# Reshaping a nanobody against a Sphingobacterium DUF4286 family protein

Our target was a DUF4286 family protein from Sphingobacterium: MYLYNISIIVDDENHQQLINWVKTTWLSKVENEVNFLKMLDTPHEGWTYCVQIITDNKQAIHSFQKDHVSLLQEHIALNYLEKAFIFDSIMEYIVGSSESN

Our starting nanobody, numbered sequentially along its chain, was: EVQLVESGGGLVKPGGSLRLSCAASGFTFSSALLAWFRQAPGKEREFVSAIYRDGRLKYVDSVKGRFTISRDNAKNSLYLQMNSLRAEDTAVYYCAALRRDEDINRWYFYWGQGTLVTVSS

Co-folded model of the target and the binder:
């Protein structure tokens, strides 16, 4: 079981515009079930949002990166230069680890 | 090591033409988003043109019909043909390649050093 997380960091002046595009344009093309979250109580200026996918198939994450994340990154790079960034992580669930420590 | 080296800038009269080149190395050229940006003194760096991995082209409205982006994958080179130049096109022009930095899981542009274009009478 894998969790794929994409963090979207955007400045105060642009966050509403970018997130509206993410919701109405980018996510509308995504067939995967995703969680879309706002990070609270961040120590930095600006806003952080997350898009997350949970799957048993690591190859599905790589396909999602190629087909969808590339378009998100291109949109941000061209329209939000130095005003927004993304980074991502692929994580694996650790079965039983929460019970031992 | 990723390297992007621009050339072809110079002084040109209004209405003139220049062709910018960008030699690239250290990455898979054909799989990157490639772009030109420019920065006038005291202004933010602004988008000029891009060529996508699939060959689609994008231009800022102020240069449409005057500028043409192209690439040569065999030579790892990106080009910008600039025609009908205007005083407002005066800027340092930067070649850029969008890549993922796998060490920090971020996607960002790699930049060249820039080449100066001056459009003046």
């Amino acid at each position: 079981m894998y969790l794929y997380n994409i963090s979207i960091i955007v400045d105060d002046e642009n966050h509403q515009q970018l997130i509206n595009w993410v919701k109405t344009t980018w996510l509308s093309k995504v067939e995967n079930e995703v969680n879309f979250l706002k990070m609270l109580d961040t120590p930095h200026e600006g806003w952080t949002y997350c898009v997350q996918i949970i799957t048993d198939n690591k190859q599905a994450i790589h396909s999602f990166q190629k087909d969808h994340v590339s378009l998100l990154q291109e949109h941000i790079a061209l329209n939000y230069l130095e005003k927004a960034f993304i980074f991502d992580s692929i994580m694996e669930y650790i079965v039983g680890s929460s019970e031992s420590n | 090591e990723v390297q992007l080296v621009e050339s072809g800038g110079g002084l040109v009269k209004p209405g003139g033409s220049l062709r910018l080149s960008c030699a690239a190395s250290g990455f898979t050229f054909s799989s990157a988003l490639l772009a030109w940006f420019r920065q006038a003194p005291g202004k933010e760096r602004e988008f000029v043109s891009a060529i996508y991995r699939d060959g689609r082209l994008k231009y800022v409205d102020s240069v449409k019909g005057r500028f043409t982006i192209s690439r040569d994958n065999a030579k790892n080179s990106l080009y910008l043909q600039m025609n009908s130049l205007r005083a407002e096109d005066t800027a340092v022009y930067y070649c850029a390649a969008l890549r993922r930095d796998e060490d920090i899981n971020r996607w960002y542009f790699y930049w060249g050093q820039g080449t100066l274009v001056t459009v003046s009478s």

All structures and binding effects here were computed, and none was tested experimentally.

## Trial 1: W107T

Looking at W107T, the predicted binding verdict was unfavorable. Trp107, in the binder's CDR3 loop, had rested against target Ser70 and Gln73, with a backbone hydrogen bond to the latter. With threonine, the nanobody could not be placed reliably, perhaps because this design depended on the large ring. The starting design remained the parent sequence, the best so far and the basis for the next trial.

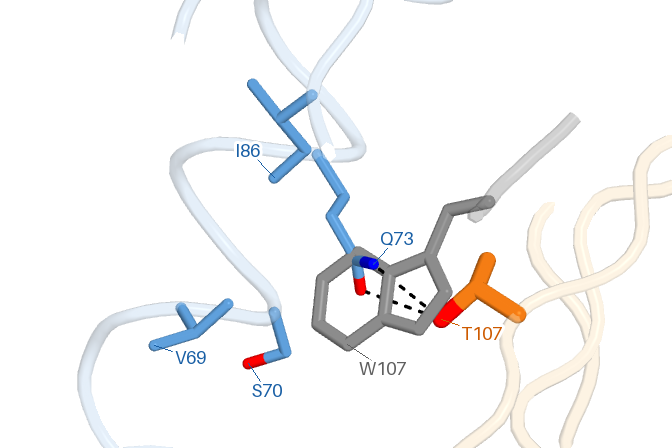
Here is W107T beside target Val69, Ser70, Gln73 and Ile86, with the old side chain gray, the new one orange and the target's residues blue. Throughout, dashed lines are the polar contacts of just the one model drawn; some don't hold up in repeat predictions, and the text doesn't count them.

## Trial 2: R53M and R100F

Predicted binding with R53M and R100F worsened. Arg53 in CDR2 had formed a salt bridge with target Glu74, and Arg100 in CDR3 another with target Asp88. Both replacements removed a positive charge, and no convincing complex emerged. We could not blame either alone, and the pair was dropped.

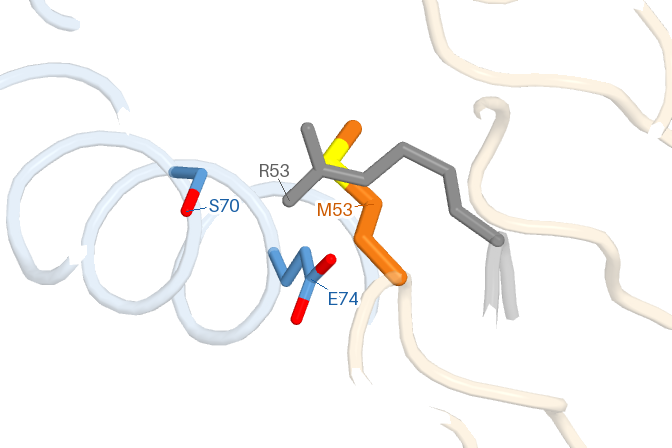
R53M appears with target Ser70 and Glu74.

## Trial 3: K58W

For the K58W variant, the computed result was a large loss in binding relative to the parent sequence. Lys58 in CDR2 had only grazed target Leu78 and Asn79, so lost contacts hardly explained it. A bulky ring may not have fitted there, although the variant's placement was too uncertain to tell. Lysine stayed.

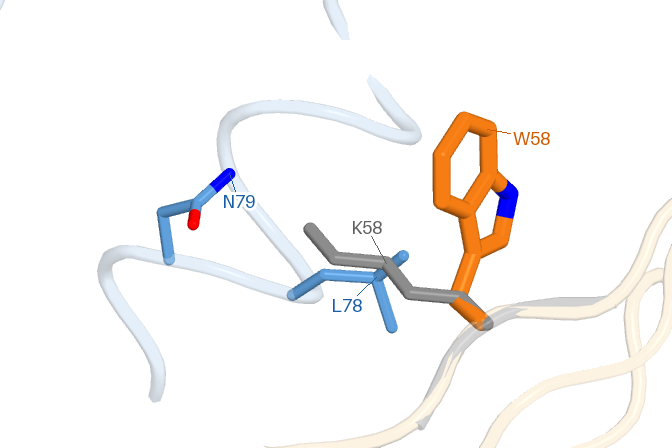
K58W is overlaid on the earlier pose, near target Leu78 and Asn79.

## Trial 4: F109S

The F109S replacement compromised predicted affinity. Phe109 in CDR3 had covered target Ala77 and Leu81, both nonpolar. Small, polar serine was presumably a poor partner for that patch, and the model found no dependable arrangement. The parent sequence stood.

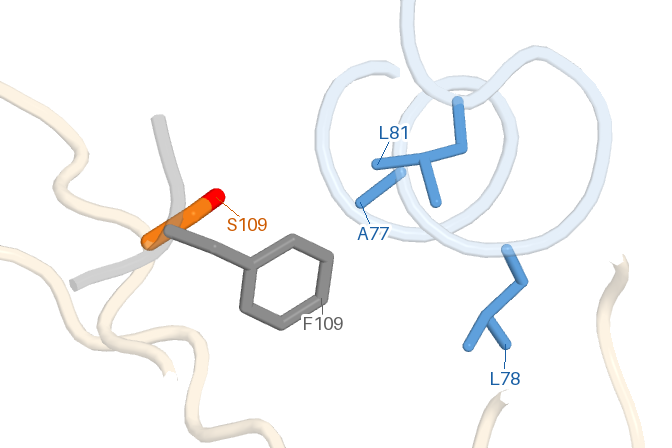
F109S is shown with target Ala77, Leu78 and Leu81.

## Trial 5: R100F and Y108F

For R100F with Y108F, the model expected binding to rise. Binder position 100 traded its salt bridge to target Asp88 for packing against Lys66, whose long hydrocarbon stem can support a ring. Position 108, also in CDR3, made no steady contact before or after, and binder Leu98 lost target Ala77.

The contacts pointed toward Phe100, but did not isolate it; remember that it had also been in the losing pair with R53M. Both replacements entered the parent sequence.

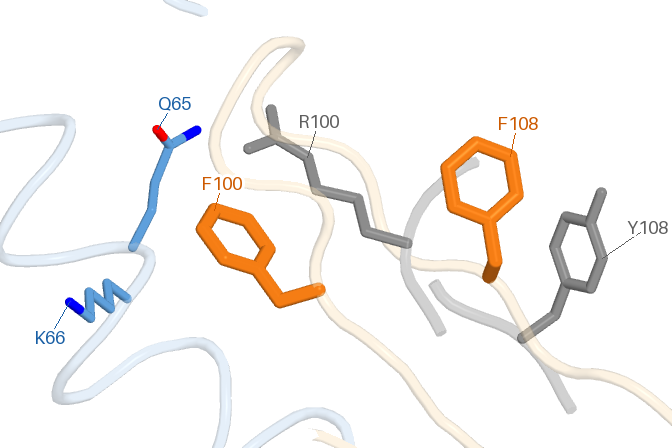
R100F and Y108F appear with target Gln65 and Lys66, the old binder overlaid on the new pose.

## Trial 6: L33R

Looking at L33R, the modeled verdict was strongly unfavorable. Leu33 in CDR1 had nestled against target Glu74 and Leu78. You might imagine arginine pairing with that glutamate, but no trustworthy complex formed. A long, charged side chain probably disturbed the packing, and leucine was kept.

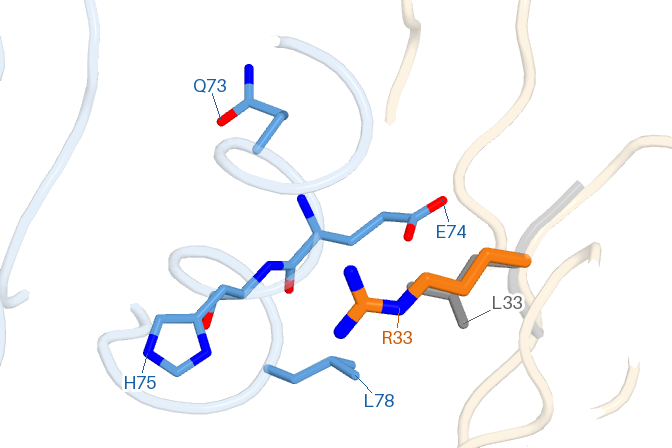
L33R is superimposed on the earlier pose, with target Gln73, Glu74, His75 and Leu78.

## Trial 7: F109P

Computed binding with F109P worsened sharply. The binder gave up the ring that lay on target Ala77 and Leu81, and its position became uncertain. Proline offers less reach and constrains the backbone, so it may also have distorted CDR3. It was discarded.

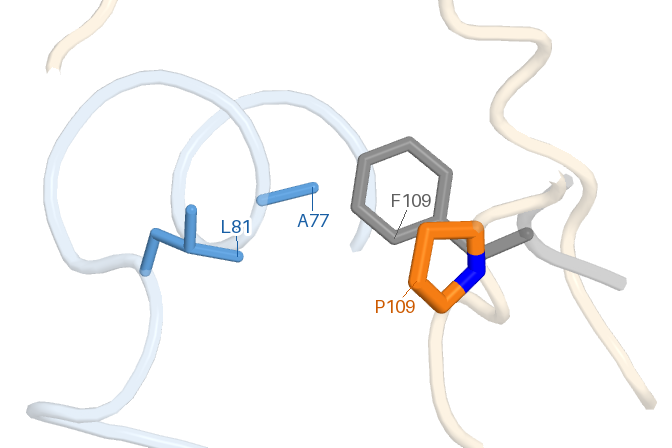
F109P is laid onto the earlier pose, beside target Ala77 and Leu81.

## Trial 8: L33I

The L33I variant showed a large predicted binding loss against the parent sequence. Isoleucine matches leucine in size and greasiness, yet the fit against target Glu74 and Leu78 gave way to no clear binding mode. Because isoleucine branches closer to the backbone, this suggested that shape mattered here. Binder Leu33 stayed.

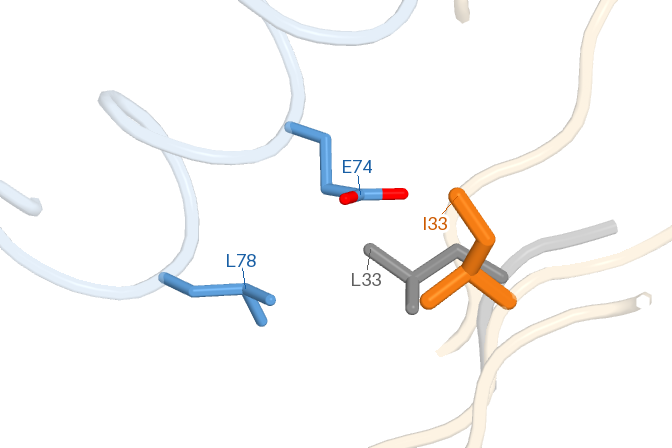
L33I appears beside target Glu74 and Leu78.

## Trial 9: A50L and W107H

Together, A50L and W107H severely compromised expected affinity. Ala50 in CDR2 had touched target Leu78, while binder Trp107 by now spanned target Val69, Ser70 and Gln73. Leucine may have crowded the first site, or histidine underfilled the second. The variant had no reliable placement, and neither replacement was kept.

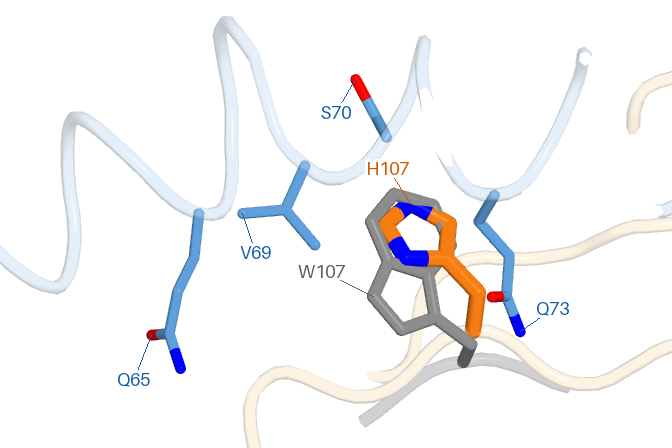
W107H is drawn with target Gln65, Val69, Ser70 and Gln73.

## Trial 10: W107T

For W107T on the current parent sequence, the model expected binding to rise. Tryptophan's broad contact narrowed to target Gln73, where threonine both packed and hydrogen-bonded, a reasonable match for an amide side chain. Binder Phe100 gained target Ser70, while binder Tyr52 and Leu98 lost target Glu74 and Gln73, respectively.

Notice that this same replacement had lost in the first trial. Only R100F and Y108F distinguished the two backgrounds, so its value depended on that pair. Thr107 was carried forward.

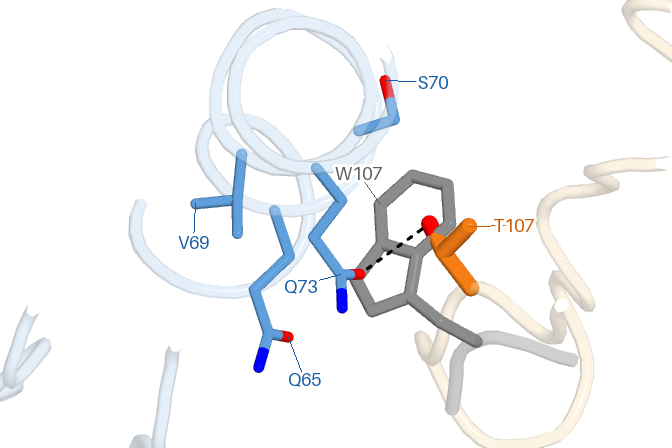
W107T is shown with target Gln65, Val69, Ser70 and Gln73.

## Trial 11: F100Y and T107H

Looking at F100Y with T107H, the predicted verdict was unfavorable. Binder Tyr100 kept target Gln65 and Lys66 but lost Ser70. Binder His107 lay against target Val69, Ser70 and Gln73, hydrogen-bonding to Ser70 instead of Gln73. Elsewhere, binder Leu98 regained target Gln73, and binder Phe109 lost target Leu81. The added contacts apparently did not repay the losses, and the parent sequence stood.

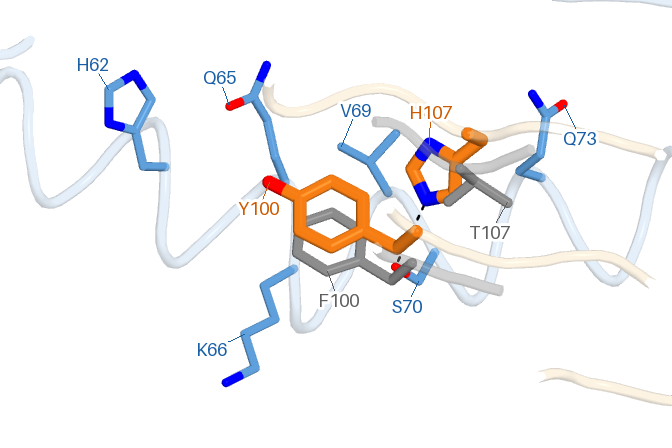
T107H and F100Y appear with target His62, Gln65, Lys66, Val69, Ser70 and Gln73.

## Trial 12: N105G

Modeled binding with N105G roughly held. Asn105 in CDR3 had leaned on target His62 and Gln65, whereas glycine, lacking a side chain, only brushed Gln65. Those contacts may have been worth little, or added flexibility may have compensated. The parent sequence kept asparagine.

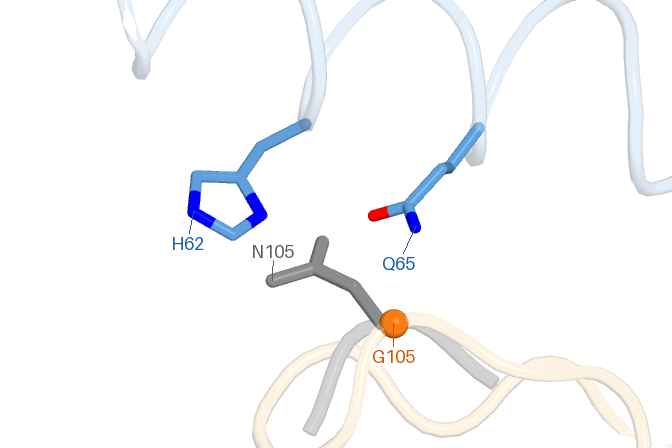
N105G is shown near target His62 and Gln65.

## Trial 13: D54S and F100R

For the variant carrying D54S and F100R, the computed result was a large binding loss. Position 54 in CDR2 had no lasting contact either way. Binder Arg100 recovered the salt bridge to target Asp88 but surrendered the packing on Gln65, Lys66 and Ser70. Binder Glu102 also lost its packing and salt bridge with target Lys66, although binder Tyr52 regained target Glu74. Leaving Lys66 seemed the likeliest cost, though D54S could have contributed. Both were dropped.

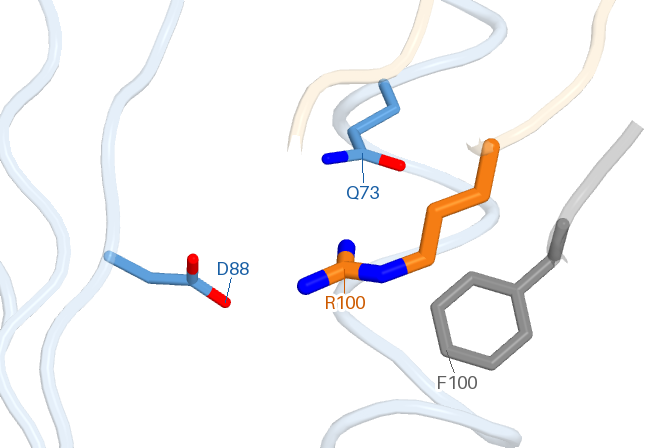
F100R appears with target Gln73 and Asp88, the old binder superimposed on the new pose.

## Trial 14: F109M

The F109M replacement boosted predicted affinity. In CDR3, methionine kept target Ala77 but lost the ring's contact with Leu81, so contacts alone did not explain the gain. Long, flexible and nonpolar, it may have settled more comfortably than phenylalanine while offering reach that serine and proline lacked. Met109 joined the parent sequence.

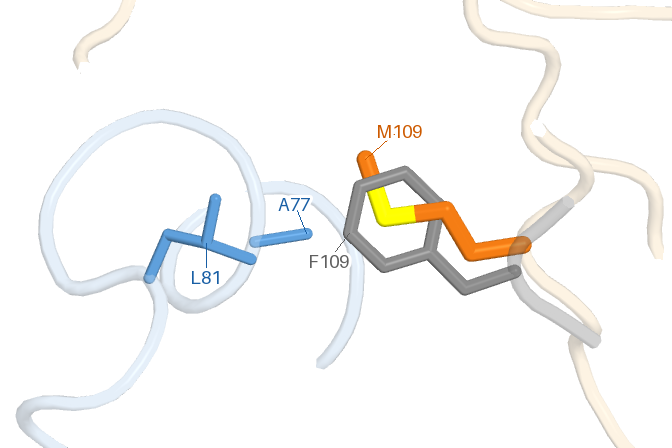
F109M is drawn beside target Ala77 and Leu81.

## Trial 15: L33Y, R53K, L98K and R106L

For L33Y, R53K, L98K and R106L together, the model expected binding to fall steeply. Binder Leu33, Arg53 and Leu98, one from each CDR, had converged on target Glu74, while Arg106 in CDR3 had paired with target Asp88. The replacements enlarged sensitive position 33, shortened the charged side chain at 53, added charge at 98 and removed it at 106. Any could have contributed to the absence of a credible complex, and none was retained.

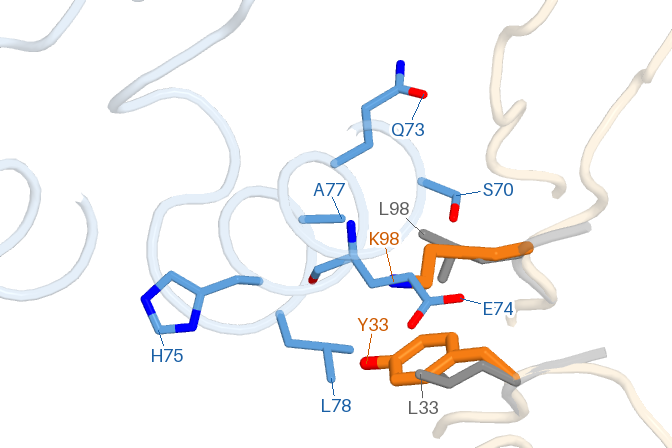
L98K and L33Y are overlaid on the earlier pose, with target Ser70, Gln73, Glu74, His75, Ala77 and Leu78.

## Trial 16: F29V, Y52R, R56S and N105G

Looking at F29V, Y52R, R56S and N105G, the predicted verdict was favorable. Positions 29 in CDR1 and 56 in CDR2 had no steady contact before or after, and binder position 52 lost a glancing touch on target Leu78. Glycine again gave up packing on target His62 and Gln65, but now binder Phe100 packed against His62 and binder Glu102 hydrogen-bonded to it.

CDR3 may have resettled. Since N105G alone had been neutral in an earlier background, we could credit no single replacement. All four were kept.

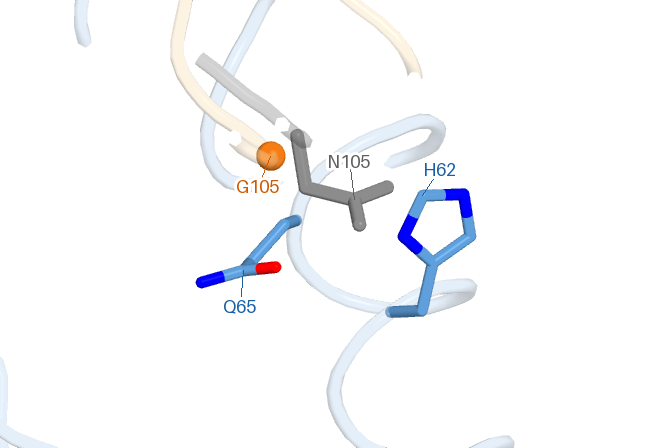
N105G appears with target His62 and Gln65.

## What the target wanted from a binder

That last trial gave the best design, predicted to bind far better than the start: EVQLVESGGGLVKPGGSLRLSCAASGFTVSSALLAWFRQAPGKEREFVSAIRRDGSLKYVDSVKGRFTISRDNAKNSLYLQMNSLRAEDTAVYYCAALRFDEDIGRTFMYWGQGTLVTVSS

It carried F29V, Y52R, R56S, R100F, N105G, W107T, Y108F and F109M.

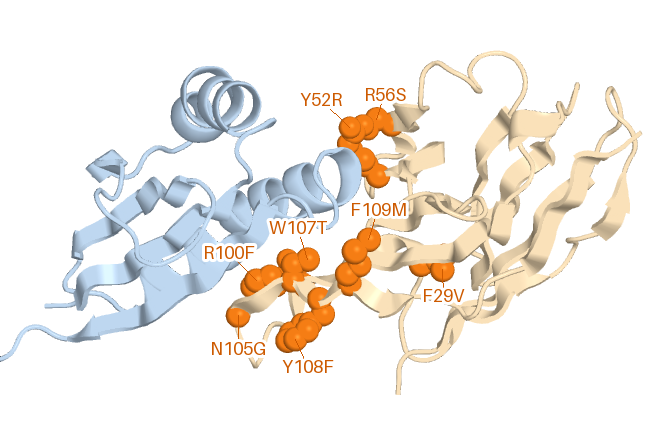
The whole final complex shows the target in pale blue, the binder in pale orange and the changed side chains as orange spheres.

The predictions favored nonpolar cover over target Ala77, Leu78 and Leu81. Binder Leu33, Phe37, Phe47 and Ala50 surrounded target Leu78; binder Leu98 and Met109 met target Ala77; and binder Phe37, Arg45, Met109 and Trp111 covered target Leu81. Framework residues thus shared the work with the loops.

Toward target His62, Gln65 and Lys66, the predictions favored phenylalanine at binder position 100 and, once Phe100 and Phe108 were present, a small hydrogen-bonding threonine at 107 against target Gln73. Binder Glu44, Glu102 and Arg106 supplied opposite charges for target Lys83, Lys66 and Asp88, respectively, and binder Lys58 hydrogen-bonded to target Asn79.

On the binder, they disfavored arginine or even isoleucine at 33, tryptophan at 58, and serine or proline at 109. They also cautioned against trading the packing at 100 for a salt bridge, or judging position 107 apart from the rest of its loop.